# Fitting a nanobody to the helices, strand and loop of LigA

The surface to keep in mind has three parts: a largely hydrophobic patch between helices, a short strand beside it, and a loop running on from that strand. It belongs to our target, an extradiol ring-cleavage dioxygenase LigAB LigA subunit domain-containing protein from Alphaproteobacteria.

The target sequence, possibly a single domain of that protein: MSKLLEFMTKLGEDSAFRDSYVADPDGVMKNFGLTDAECKMIRTADVEGIKKTLGVEHVYLNVHVPPHGNDEIK

The starting binder, a nanobody: QVQLQESGGGLVQAGGSLRLSCAKSGRTLRIKTMGWFRQAPGKEREFVAAINWSGGSTNYADSVKGRFTILRDKGMNTAYLQMNSLEPEDTAVYYCAAIVSFEVLGISLVFWGQGTQVTVSS

Computed backbone of the complex, before any changes:
């Protein structure tokens, strides 16, 4: 599992870790061991960089809800 | 890592029914939506149905409305696709998909199953 996916998974699973991240995003990312490139991907919501790093087909911004129908998951 | 396992595919006569299942296993991540896509030979993968995990609201492709029903069992982390009145044009590989939301990051990921074959004979 990539370090980036491990970090994201912990944010999803652990409410105390989420709270600490909200309080100090850069500090938590560095302490977790993310590279500068990974931290930048998170700070800028670099969906293409995240796709490549994780090897997943689809990443999207939560504010850009996919269009109705065939794009529901995209 | 999130893993999705489809089951329930097979061969069925036109007018028949099948129920597909998709069970999520692996890391305990927050599911936002689970859904189904399908890909027939020579065609692009197309949306079939989705269910919002918390609220249970559903969405269907026009071609399947009234014939297919998507359901979920939150306790089992499983989505189901009940397919009734099957037609030969429903023949495809059916893929389960899950949207996992990372709200504090403002992004979502889509995870895919390996697919299960549904064949509807005339």
């Amino acid at each position: 599992m990539s370090k980036l996916l491990e970090f994201m998974t912990k944010l999803g699973e652990d409410s105390a870790f989420r709270d600490s991240y909200v309080a100090d995003p850069d500090g938590v990312m560095k302490n977790f061991g993310l590279t500068d490139a990974e931290c930048k991907m998170i700070r800028t919501a670099d969906v293409e960089g995240i796709k490549k790093t994780l090897g997943v087909e689809h990443v999207y911004l939560n504010v850009h809800v996919p269009p109705h129908g065939n794009d529901e998951i995209k | 890592q999130v893993q999705l396992q489809e089951s329930g595919g097979g061969l069925v006569q036109a007018g028949g029914s099948l129920r597909l299942s998709c069970a999520k296993s692996g890391r305990t991540l927050r599911i936002k939506t689970m859904g189904w896509f399908r890909q027939a030979p020579g065609k692009e993968r197309e949306f079939v149905a989705a269910i919002n995990w918390s609220g249970g609201s559903t969405n269907y492709a026009d071609s399947v409305k009234g014939r297919f029903t998507i359901l979920r069992d939150k306790g089992m982390n499983t989505a189901y696709l009940q397919m009734n009145s099957l037609e030969p044009e429903d023949t495809a590989v059916y893929y389960c998909a899950a949207i996992v939301s990372f709200e504090v990051l403002g992004i979502s990921l889509v995870f895919w199953g390996q697919g299960t074959q549904v064949t509807v004979s005339s």

Every structure and outcome here was computed, so these are predictions of binding rather than measurements. I number residues sequentially along each chain, without an antibody scheme.

At the start, the binder's third variable loop, CDR3, supplied most of the contacts. Its G106, S108 and V110 made backbone hydrogen bonds with target N62, Y60 and H58, while its F102, V104, L105, I107 and L109 lay against the helices. Each variant was built on the best binder so far, which I'll call the working design.

## The strand and its surroundings

The first variant was T33->R/S108->G, and predicted affinity decreased. Binder T33 had only grazed target I73, but S108 had hydrogen-bonded to target Y60 and N62. The variant could not be placed reliably on the target. Glycine removes the hydroxyl and loosens the backbone, a plausible cost within a paired strand, though the arginine may have contributed.

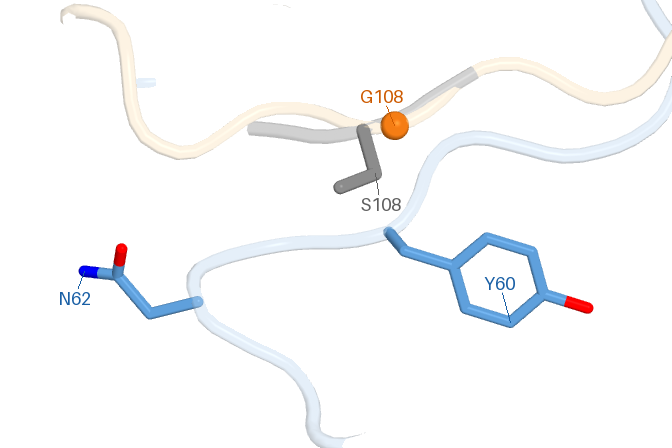
S108->G beside target Y60 and N62, with the old side chain in gray, the new residue in orange and the target's residues in blue. Dashes in these pictures mark polar contacts in a single prediction; the description keeps to bonds found in a majority of the models.

With K32->S/L109->A, predicted affinity stayed about level, and the starting design was kept. Position 32 had no stable contact either way. Binder L109 had rested on target M8, L54 and V59, whereas alanine only brushed its neighbors. Binder F111 picked up target V56, perhaps offsetting that loss.

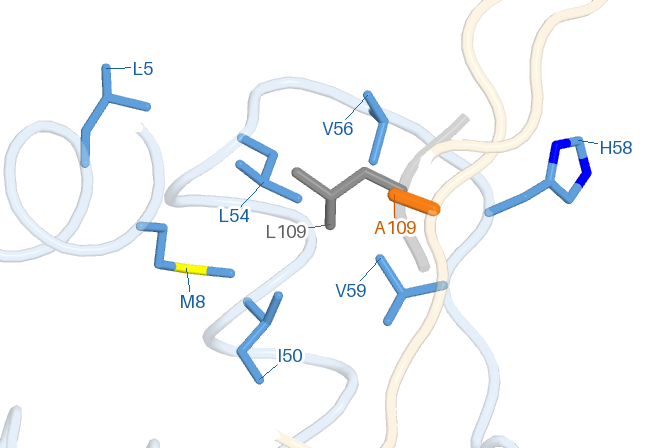
L109->A among target residues including M8, L54, V56 and V59.

N59->D/L109->Q decreased predicted affinity sharply and gave no dependable pose. Binder N59 had made only glancing contact with target G69 and E72. Since alanine had been tolerated at 109, a polar amide among target M8, L54 and V59 may be worse than a gap. The new aspartate near target E72 is another suspect.

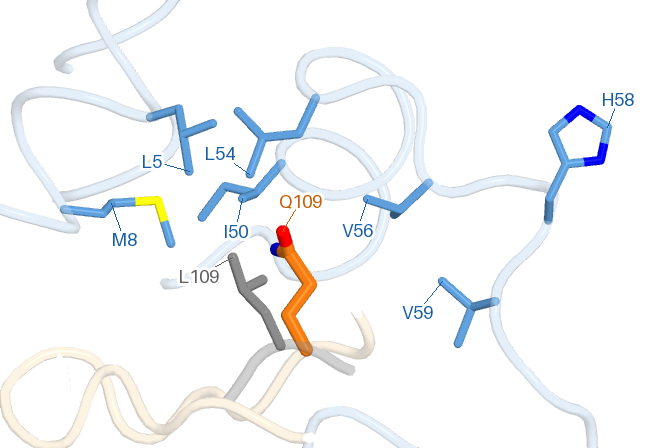
L109->Q with target L5, M8, I50, L54 and V59 around it.

## The target loop and the edges of the site

For K32->Y/N52->S, predicted affinity increased, and this became the working design. Y32, like the lysine, held no lasting contact, while S52 lightly touched target N70 and D71, where asparagine had lacked a steady partner. The binder shifted, bringing its V104 against target V22 and giving up contacts with target M1, M8 and I73. These changes do not clearly explain the gain.

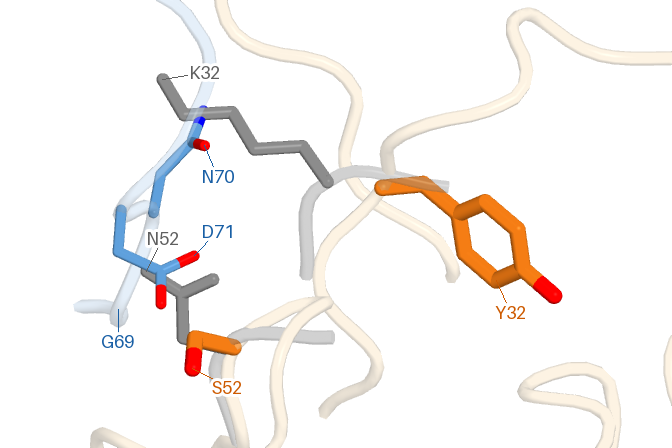
K32->Y/N52->S with target G69, N70 and D71, the old binder superimposed on the new pose.

Next came S101->V/S108->G, which decreased predicted affinity. Binder S101, by now hydrogen-bonded to target H68, gave way to a valine against target V63. G108 kept the backbone pairing with target Y60 but lost the bonds to N62, and the pose moved. The missing polar contacts could account for the decrease.

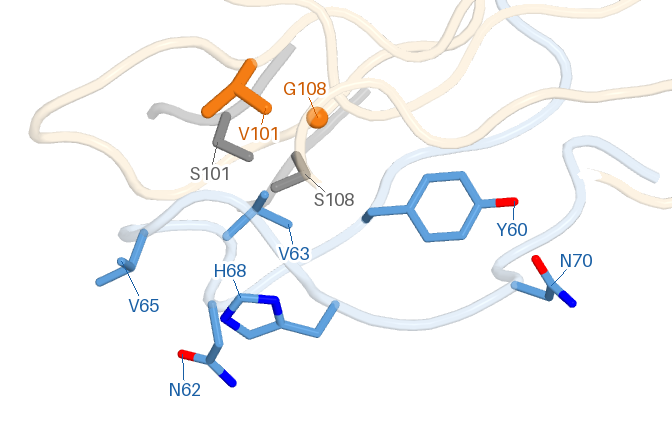
S101->V/S108->G alongside target Y60, N62, V63 and H68.

Predicted affinity also decreased with W53->F/G106->D. Binder position 53 lost its faint touch on target D71. At 106, aspartate leaned on target N62 without the backbone bond that glycine had made, and the binder shifted. That suggests a cost to unfastening this end of the strand pairing.

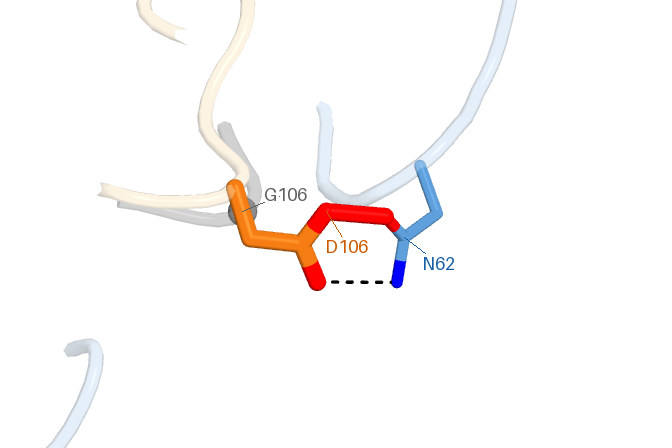
G106->D next to target N62.

## CDR3 between the helices and the strand

L105->M/V110->N brought a large decrease in predicted affinity, with no trustworthy placement. Binder L105 had nestled among target M8, L11, Y21 and I42, while V110 had paired with target H58 and lain against Y60. Methionine is more flexible than leucine, and asparagine is more polar and less suited to strands than valine, so either could have unsettled the fit.

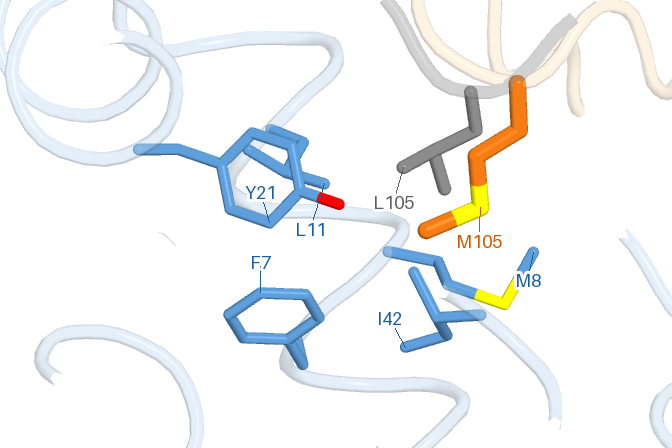
L105->M amid target F7, M8, L11, Y21 and I42.

With T33->D/S101->I, predicted affinity increased, and both replacements were carried forward. Both old residues had contacted target H68. In this structure D33 had no steady partner and I101 just reached target N62, although binder S108 gained contact with target V65. The contacts offer little explanation for the increase.

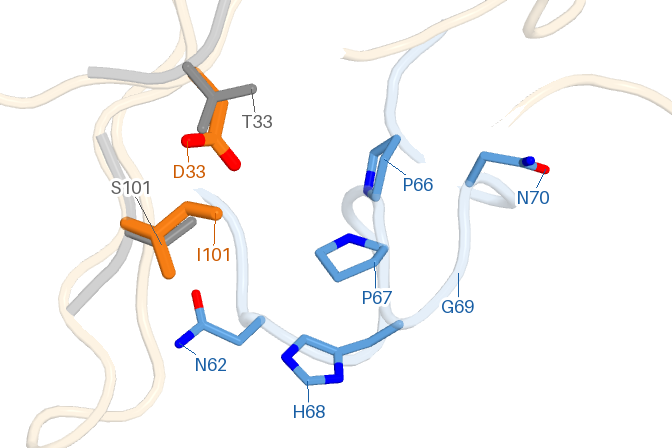
T33->D/S101->I with target N62 and the stretch from P66 to N70.

G106->F/I107->V increased predicted affinity again and became the working design. F106 preserved the backbone bond to target N62. The smaller V107 kept target A45 and I50 but let go of V59. Over in CDR1, binder T28 met target M1, and binder L29 moved from target T9 to L5. Phenylalanine may have helped by restricting a flexible backbone, but the two replacements were not separated.

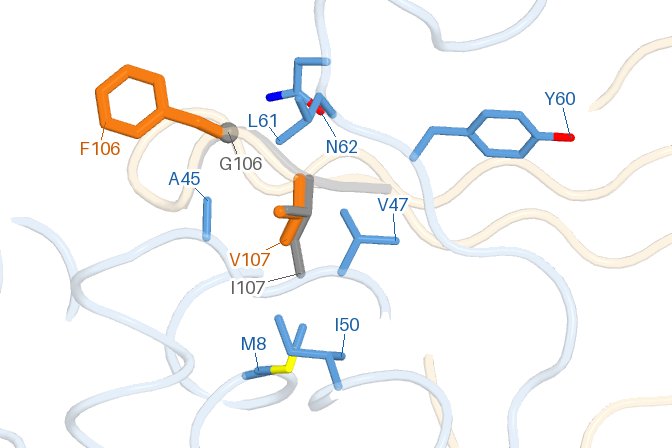
G106->F/I107->V near target A45, I50, Y60 and N62.

F106->G/S108->Q decreased predicted affinity steeply, and no reliable pose emerged. Both binder positions had bonded to target N62, with S108 also engaging target Y60 and V65. Restoring glycine may have loosened the loop, while glutamine may have been too long to reproduce serine's hydrogen bonding.

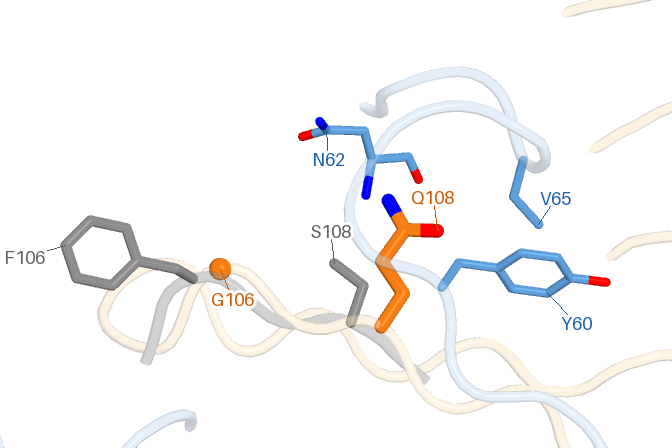
F106->G/S108->Q beside target Y60, N62 and V65.

For N59->K/S108->K, the result was another large decrease in predicted affinity. In the working design, binder N59 hydrogen-bonded to the backbone of target H68, and S108 sat among target Y60, N62 and V65. The variant's position was too uncertain to read contacts from, but long, charged lysines probably suited these close polar contacts poorly.

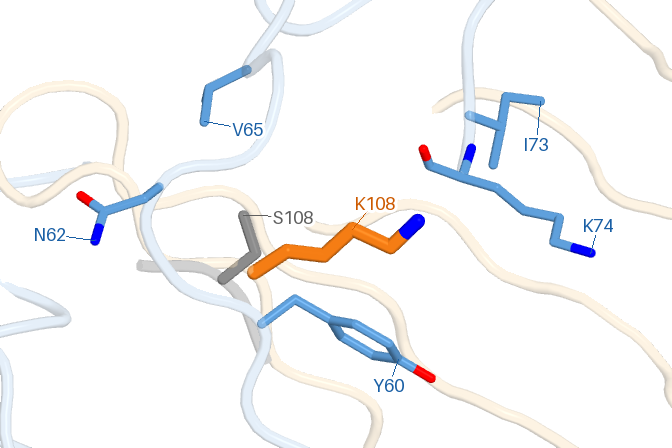
S108->K with target Y60, N62, V65, I73 and K74.

Predicted affinity decreased with F102->V/V107->M. Binder F102 had covered target M8 and bonded through its backbone to target N62; valine touched target L11 instead. M107 kept target I50 but exchanged A45 for L61. The pose shifted, and binder F37 lost target P66. Both replacements were hydrophobic, which suggests that shape mattered here too.

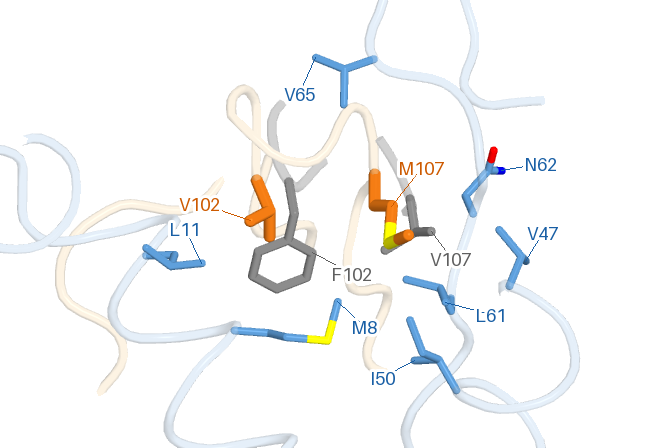
F102->V/V107->M among target M8, L11, I50, L61 and N62.

## The strand pairing and the flanking CDRs

S54->G/S108->Q decreased predicted affinity greatly and left the binder without a credible pose. Binder S54 had held no steady contact, whereas S108 had been bonded to target Y60 and N62. With F106 retained this time, suspicion falls more heavily on glutamine, although glycine could have altered CDR2.

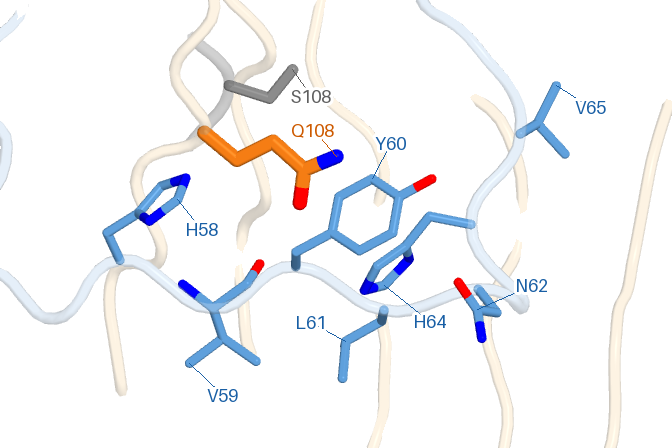
S108->Q along target H58 to N62, with H64 and V65.

With D33->A/F106->G, predicted affinity decreased markedly. In the working design, D33 had come to lie against target H68, hydrogen-bonding to it and to the backbone of G69. Alanine kept none of this. G106 still paired with target N62, but the binder shifted: its R30 and I31 lost target E13, and R30 approached the like-charged target R18. Losing a hold on the target loop, adding flexibility, or both could be responsible.

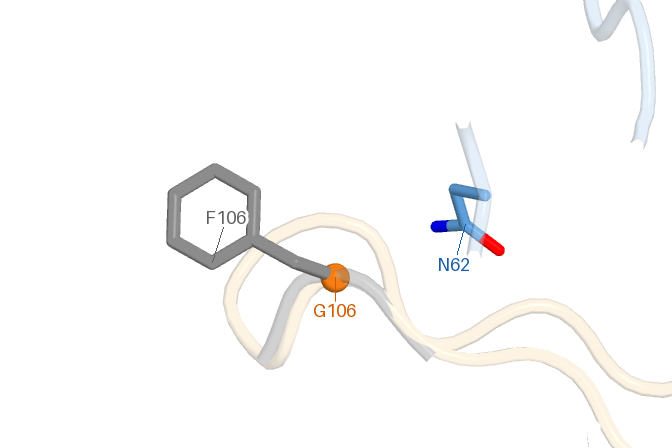
F106->G opposite target N62.

I51->E/V107->E produced a large decrease in predicted affinity and no convincing placement. Binder I51 had only skimmed target G69, while V107 had sat against target A45 and I50. Burying a carboxylate in that nonpolar spot would probably be costly, and glutamate at 51 might also have disturbed the nanobody's own fold.

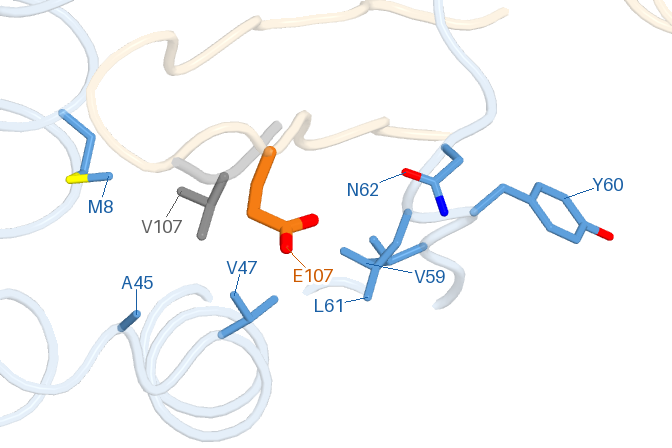
V107->E among target M8, A45, V47, V59 and L61.

After V107->I/S108->E, predicted affinity decreased sharply, and the pose was again unresolved. Isoleucine at 107 had fitted against target A45 and I50 in earlier working designs. The likelier cause was therefore glutamate, which put length and charge where serine had bonded to target N62.

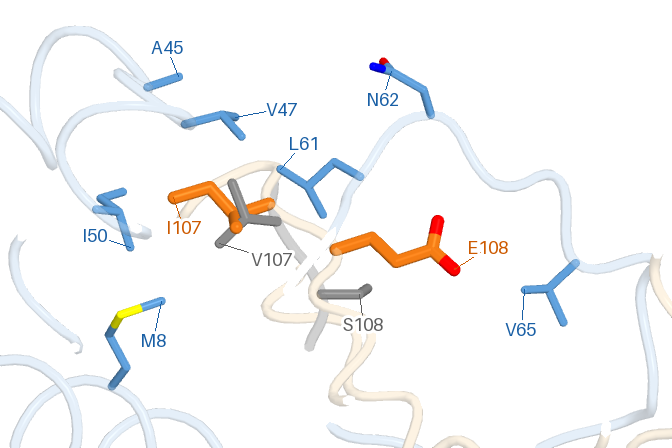
V107->I/S108->E with target A45, I50, N62 and V65.

I31->A/S57->N decreased predicted affinity. Alanine lost the contact that binder I31 had made with target E13. N57 rested on target N70, giving up serine's hydrogen bond to the backbone of target G69. Binder R30 again lost its bond to target E13 and neared R18, so both flanks may have suffered.

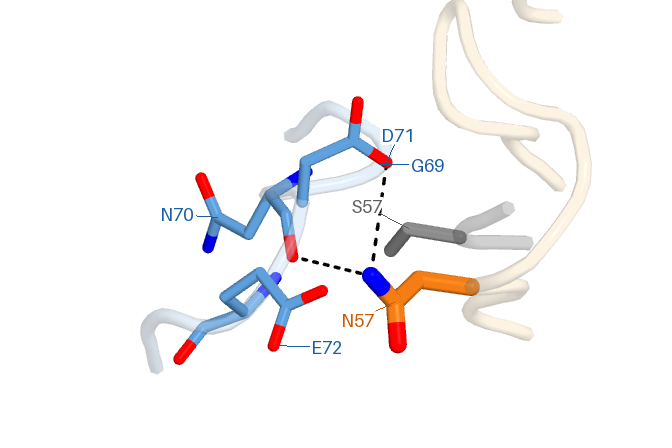
S57->N beside target G69, N70, D71 and E72.

With F106->P/F111->L, predicted affinity decreased heavily, and no pose could be trusted. Binder F106 had paired with the backbone of target N62, and F111 had lain on target V56. Proline lacks an amide hydrogen and tends to interrupt strands, a reasonable explanation, though leucine's share is unknown.

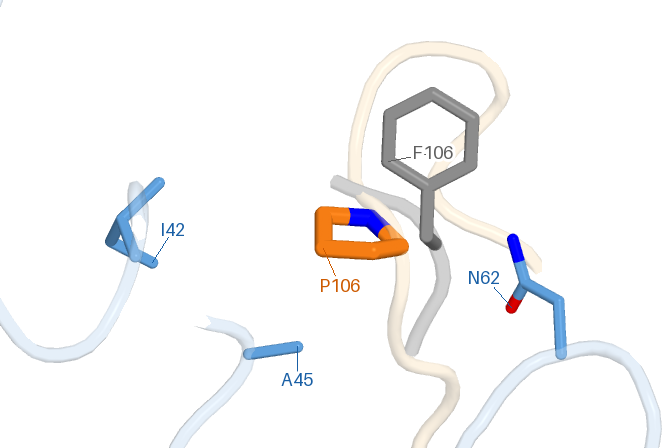
F106->P near target I42, A45 and N62.

## The whole interface

The best design overall carried K32->Y/T33->D/N52->S/S101->I/G106->F/I107->V. Its predicted affinity had increased greatly over the start, and its interface was modelled with moderate confidence.

Its sequence: QVQLQESGGGLVQAGGSLRLSCAKSGRTLRIYDMGWFRQAPGKEREFVAAISWSGGSTNYADSVKGRFTILRDKGMNTAYLQMNSLEPEDTAVYYCAAIVIFEVLFVSLVFWGQGTQVTVSS

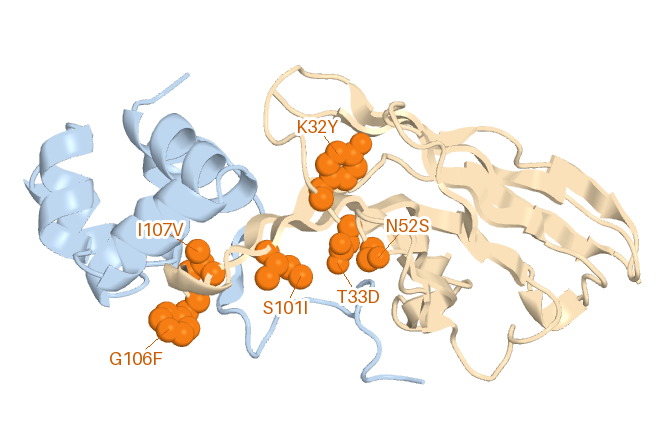
The final complex, with the target in pale blue, the binder in pale orange and the side chains that differ from the start as orange spheres.

So what does this target want? The predictions favor a CDR3 whose backbone at 106, 108 and 110 pairs with target N62, Y60 and H58. They favor small, polar serine at 108, since every variant with glycine, glutamine, lysine or glutamate there had lower predicted affinity. At 106 they favor phenylalanine, alongside valine at 107.

Toward the helices, they favor hydrophobic binder side chains of fitting shape: F102, V104 and L105 over target M8, L11 and Y21, and V107 against target A45 and I50. Position 109 accepted leucine or alanine. On the flanks, the favored design placed its I31 against target E13 and its I101 against target H68, while its short polar D33, S57 and N59 hydrogen-bonded to target H68 and G69.

Because replacements always came in pairs, each single-position preference is an inference. With that caution, the predictions argue against charged or polar side chains at 107 and 109, against proline, aspartate or a return to glycine at 106, and most consistently against giving up the serine at 108.